# Mutations in a nanobody designed against a DUF3310 domain-containing protein

Target, a DUF3310 domain-containing protein: MKKVRNDRVNPSYYTKNGLGCLDVIKAITDGLDPLEAFCIGNVTKYIWRWKDKNGVEDLRKARQYLDFLIQGQEEEHGIKTDRTTSD

Starting nanobody binder, numbered sequentially along the chain: QVQLVESGGGLVQAGGSLRLSCAASESILSISFVGWFRQAPGPEREFVATIDGKGGTTYYRNSVKGRFTISRDNAKNTVYLQMNNMKPEDTAVYYCAAFRADGSIGVDDSFYWGQGTQVTVSS

Predicted structure:
Amino acid sequence: MKKVRNDRVNPSYYTKNGLGCLDVIKAITDGLDPLEAFCIGNVTKYIWRWKDKNGVEDLRKARQYLDFLIQGQEEEHGIKTDRTTSD
Amino acid sequence: QVQLVESGGGLVQAGGSLRLSCAASESILSISFVGWFRQAPGPEREFVATIDGKGGTTYYRNSVKGRFTISRDNAKNTVYLQMNNMKPEDTAVYYCAAFRADGSIGVDDSFYWGQGTQVTVSS
């Protein structure tokens, strides 16, 4: 019988139907460069927990990390954002 | 818990140089990612430079390539941002951030930000 992980280290809302949030983060960030992994990891965390913890504020945080990721992608591909310094 | 403390900010003339430090409370070899971000007067932070904790792979925002260098000193658990040929548009609060994907720690303990250090470039 497999023991449940210590929930003081990882609150129970980071496990859904036997699936751990950190395990999902590790899977989807595998092979990404450091900035990509940092951003996607944070987005996943905030989307995972928002109804259980901070609600809309966690959604706003997830959006911020998507913006960081988009910045990185547009820099690499040479695409300018609508958020120019003239905005 | 990993803690990050930035230092080295200050006032510099355009064309000058400044070196920022980000000291970590744990070995940076166990940290998957360390990066510098900045926030100018305005609504959004932007990334500046990143370094992975294992292989030392670096990535830079295009506007700082050739002027800024990110590096690490494993013995001091510190990541540096050397900023040369600085410009007024580099004026911002600079933050370091870290990510550690270690299955033995909780999700909330996997992401860290420092408190920020002000950098001001005068013309």

All structures and mutational effects below are inferred from computational predictions of the complex, not measured.

## Step 1: G to S at position 106

Changing G to S at position 106, in CDR3, increases predicted affinity. The glycine only grazes target loop residues V9 and N10, whereas serine rests against both and hydrogen bonds to the V9 backbone. This may steady CDR3, since binder F99 and V107 also gain contacts with target T29 and I25, respectively. The variant becomes the parent sequence, on which further mutations are made.

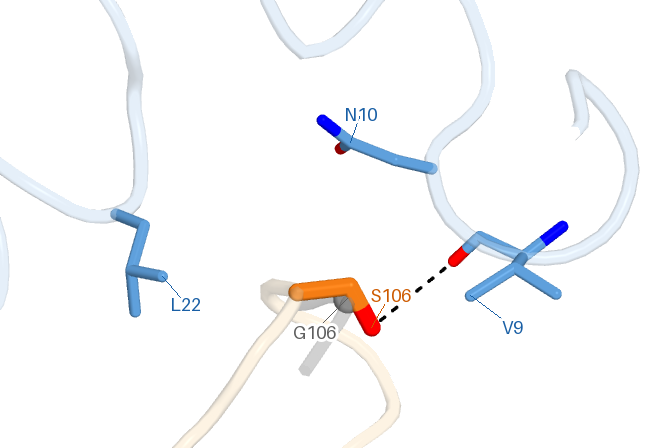
G to S at position 106, with the old residue in gray, the new one in orange and target V9, N10 and L22 in blue. The close-ups each come from a single predicted structure, whose polar contacts are dashed; the text goes by what most predictions agree on, which may be fewer bonds.

## Step 2: S to D at position 32 and S to G at position 106

With S to D at position 32 in CDR1 and S to G at position 106, the modelled interaction gets weaker. Binder D32 loses serine's marginal contact with target P34, and G106 gives up the hydrogen bond to target V9. Undoing step 1 probably contributes, leaving the effect of D32 uncertain. Neither mutation is kept.

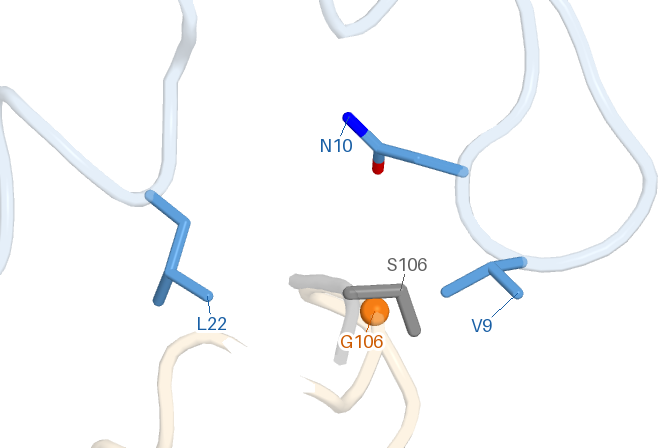
S to G at position 106, beside target V9, N10 and L22.

## Step 3: S to D at position 110

The CDR3 mutation S to D at position 110 is predicted to be strongly deleterious and is discarded. Binder S110 only brushes target L22, yet the variant cannot be placed reliably on the target. An added charge may be poorly tolerated here, but the contacts do not explain so large a loss.

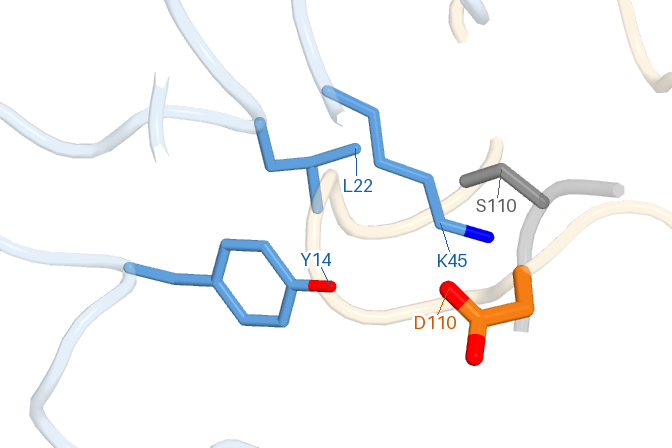
S to D at position 110, overlaid on the parent pose with target Y14, L22 and K45.

## Step 4: D to Y at position 52

Computed binding goes down with D to Y at position 52, in CDR2. Both side chains lie against target P34, so the ring finds no new partner, while binder T50 loses contact with target L35. The extra bulk may disturb the local fit. D52 stays.

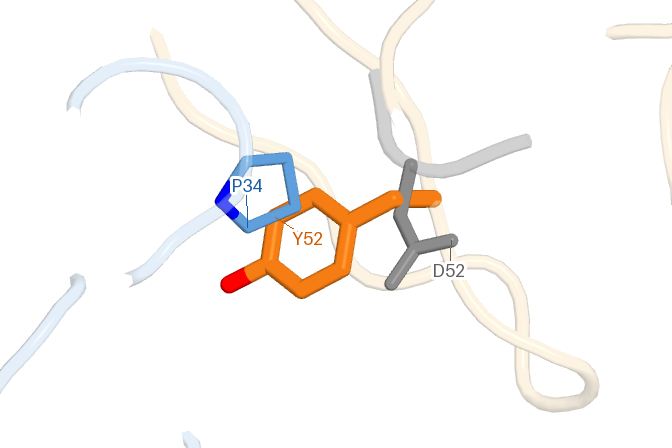
D to Y at position 52, next to target P34.

## Step 5: T to P at position 50 and Y to T at position 59

Together, T to P at position 50 and Y to T at position 59, both in CDR2, are predicted to be neutral. In the parent sequence both positions touch target L35, and binder Y59 hydrogen bonds to the backbone of target G72 and E76. Neither replacement makes a consistent contact, and why these losses cost so little is unclear. The pair is not adopted.

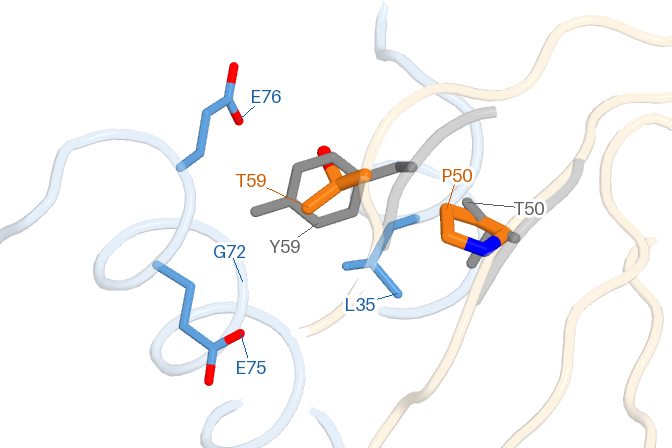
T to P at position 50 and Y to T at position 59, with target L35, G72, E75 and E76.

## Step 6: F to Y at position 111

Predicted affinity decreases with F to Y at position 111, in CDR3. Tyrosine adds a hydrogen bond to the backbone of target G41 and still meets N42 and K45, but loses phenylalanine's contacts with target I25 and F38. Binder Y59 also loses contacts with target G72 and E76, suggesting that accommodating the hydroxyl unsettles the wider interface. The parent sequence is retained.

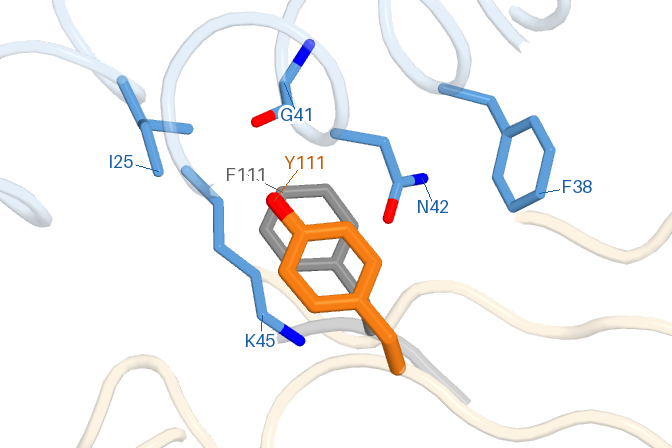
F to Y at position 111, among target I25, F38, G41, N42 and K45.

## Step 7: F to K at position 99 and I to F at position 105

Combining F to K at position 99 with I to F at position 105, both in CDR3, weakens the modelled interaction. Binder F99 covers a largely nonpolar patch of target I25, T29, A37 and F38, of which lysine reaches only F38. Position 105 remains peripheral. Trading a ring for a charged chain is a plausible cause, though neither mutation is tested alone. Both are dropped.

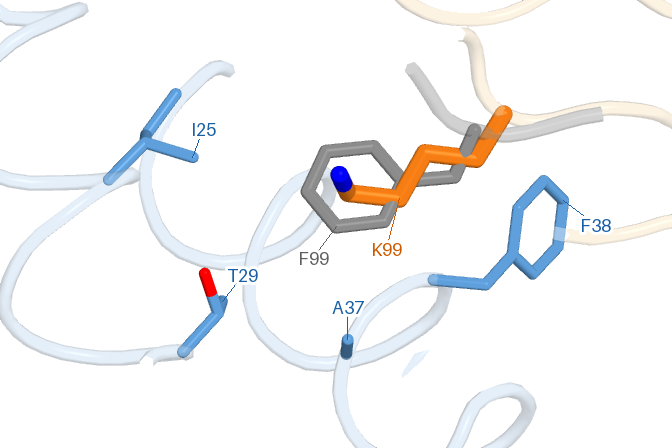
F to K at position 99, with target I25, T29, A37 and F38.

## Step 8: S to Q at position 104 and V to T at position 107

The CDR3 pair S to Q at position 104 and V to T at position 107 is predicted to be deleterious. Glutamine loses serine's faint contacts with target L22 and K26. Threonine, shaped like valine but more polar, keeps target Y14, C21 and K45 while losing the aliphatic L22 and I25. Reduced hydrophobic contact may contribute, and the parent sequence stands.

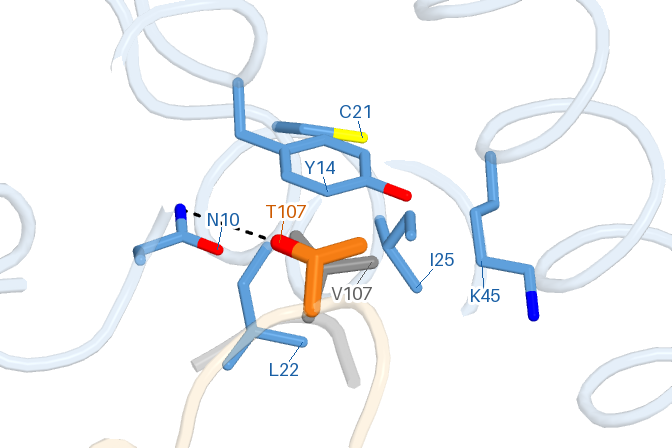
V to T at position 107, near target Y14, C21, L22, I25 and K45.

## Step 9: T to I at position 50

Computed binding is essentially unchanged by T to I at position 50. The larger, nonpolar side chain extends its contacts from target L35 to P34 and F38. However, the binder shifts, and its F33 leaves target L35 and F38, so gains and losses may cancel. T50 is kept.

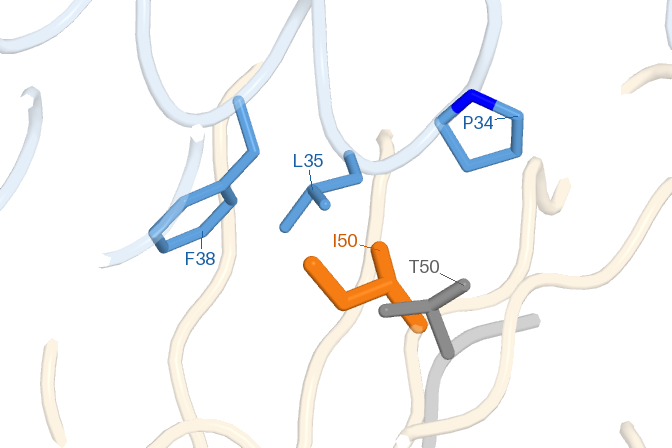
T to I at position 50, beside target P34, L35 and F38.

## Step 10: D to N at position 52 and D to L at position 108

When D to N at position 52 accompanies D to L at position 108, predicted affinity decreases. Binder N52 still touches target P34. In CDR3, D108 hydrogen bonds to target Y14 and forms a salt bridge with K45, whereas leucine can do neither and touches only target P11. These lost polar contacts are a likely cost, although N52 may share responsibility. Both aspartates remain.

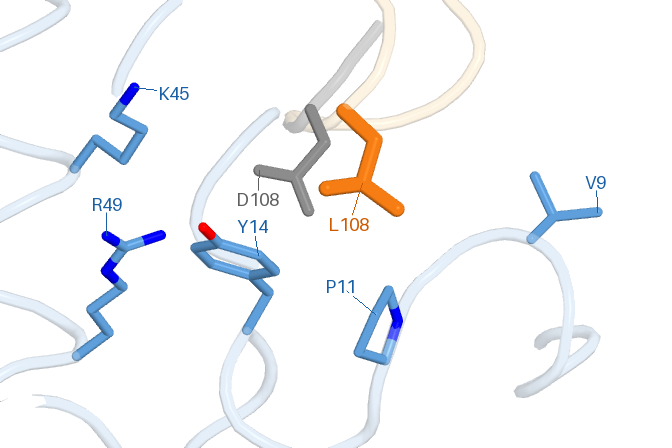
D to L at position 108, with target P11, Y14, K45 and R49.

## Step 11: A to L at position 97

The modelled interaction gets much weaker with A to L at position 97, at the base of CDR3. Alanine sits directly against target F38, and the leucine variant yields no dependable binding arrangement. There is probably too little room for a larger side chain. The mutation is rejected.

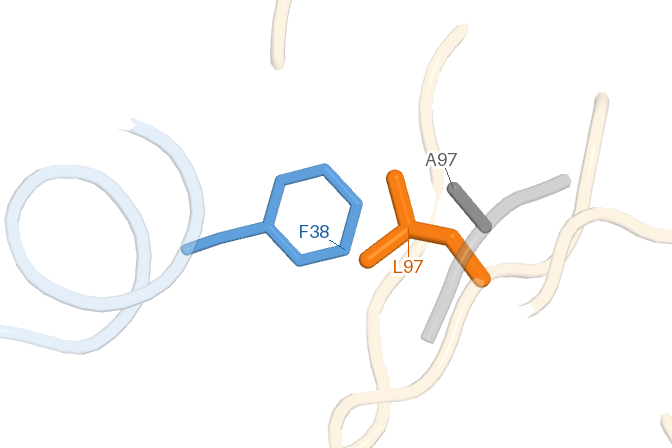
A to L at position 97, next to target F38.

## Step 12: Y to F at position 59 and S to R at position 106

Computed binding goes up with Y to F at position 59 and S to R at position 106. Without the hydroxyl, binder F59 loses its hydrogen bonds but still lies against target L35, G72 and E76, and adds E75. Binder R106 preserves the hydrogen bond to the target V9 backbone, and the backbone of binder I105 gains one to target N10. The benefit cannot be assigned to either mutation, and both enter the parent sequence.

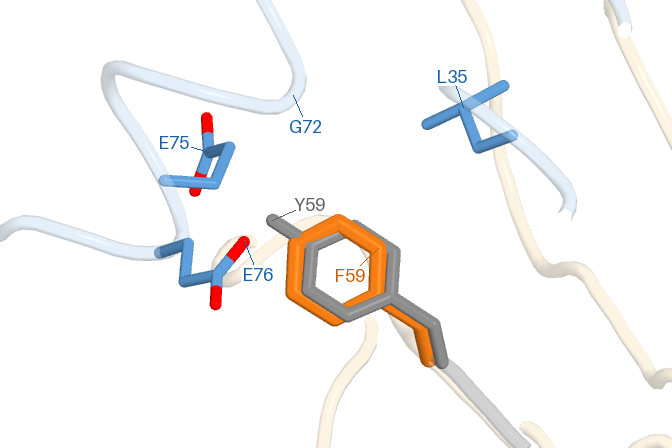
Y to F at position 59, beside target L35, G72, E75 and E76.

## Step 13: F to Y at position 33

In CDR1, F to Y at position 33 is predicted to be deleterious. Tyrosine keeps target P34 and reaches A37, but loses the larger hydrophobic residues L35 and F38. Binder F111 also parts from target F38. A hydroxyl seems poorly suited to this nonpolar surface, and F33 is retained.

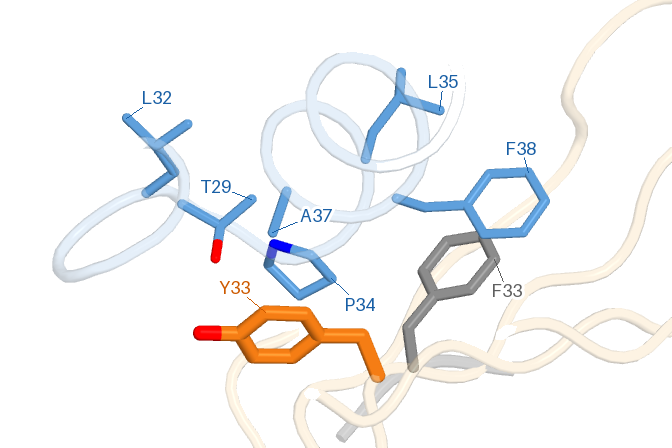
F to Y at position 33, among target P34, L35, A37 and F38.

## Step 14: F to H at position 59

Mutating F to H at position 59 decreases predicted affinity. Phenylalanine spans target L35, G72, E75 and E76, while the smaller, more polar histidine merely skims target D33 and P34. Lost packing may matter, but it is an incomplete explanation, because threonine loses its contacts here in the neutral pair of step 5. F59 stays.

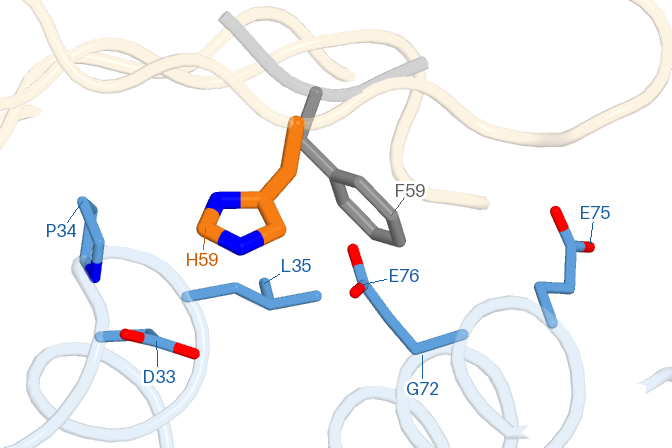
F to H at position 59, with target D33, P34, L35, G72, E75 and E76.

## Step 15: R to K at position 106 and D to N at position 108

With R to K at position 106 and D to N at position 108, computed binding goes down. Lysine still touches target V9 but no longer hydrogen bonds to its backbone. Asparagine keeps the hydrogen bond to target Y14 but, being uncharged, loses the salt bridge that D108 now makes with target R49. Either loss could matter, and neither mutation is carried forward.

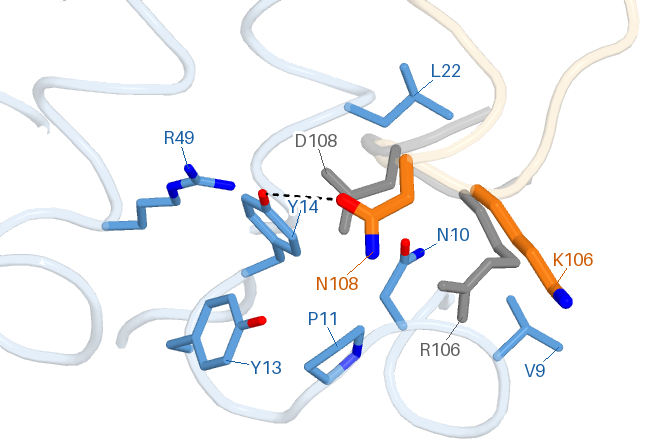
R to K at position 106 and D to N at position 108, near target V9, Y14 and R49.

## Step 16: F to D at position 111

The modelled interaction gets stronger with F to D at position 111. Aspartate gives up the ring's contacts with target I25, F38 and G41, but forms a salt bridge with target K45 and hydrogen bonds with Y46 and Y65. A carboxylate appears to complement these groups better than either aromatic residue does. Binder F99 now covers target I25, F38 and G41, which may compensate for the missing ring. The mutation is kept.

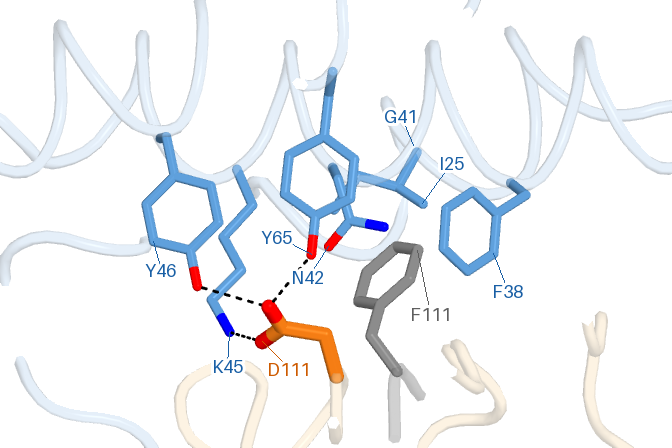
F to D at position 111, among target F38, N42, K45, Y46 and Y65.

## The resulting design

The best design carries Y to F at position 59, G to R at position 106 and F to D at position 111. Its predicted affinity is far higher than that of the starting nanobody, and its interface is modelled with confidence.

Final sequence: QVQLVESGGGLVQAGGSLRLSCAASESILSISFVGWFRQAPGPEREFVATIDGKGGTTFYRNSVKGRFTISRDNAKNTVYLQMNNMKPEDTAVYYCAAFRADGSIRVDDSDYWGQGTQVTVSS

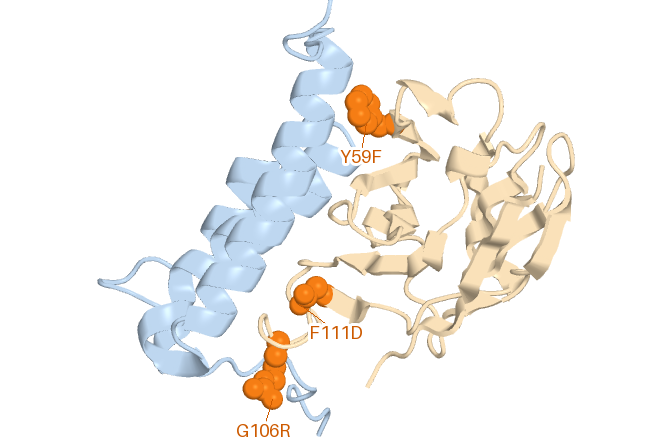
The whole final complex, with the target in pale blue, the binder in pale orange and side chains that differ from the start as orange spheres.

## What the predictions favor

The predictions favor nonpolar side chains over target I25, P34, L35, F38 and F68. Binder F33, F59 and F99 supply these, alongside the untested framework residues F37, F47 and W113. Binder position 97, against target F38, appears to need a small residue. Framework R45, R61 and N62, also untested, add polar contacts with target Q71 or E75.

Around target K45, R49, K53 and the nearby tyrosines, the predictions favor aspartates at binder positions 108 and 111, which provide both salt bridges and hydrogen bonds. They also favor a side chain at position 106 that reaches target V9, and valine at 107 against target Y14. Support for F99, V107 and D108 comes only from paired mutations.

The models argue most strongly against leucine at binder position 97 and aspartate at 110, the latter showing that negative charge needs precise placement. They also disfavor histidine at 59 and tyrosine at 33, 52 or 111.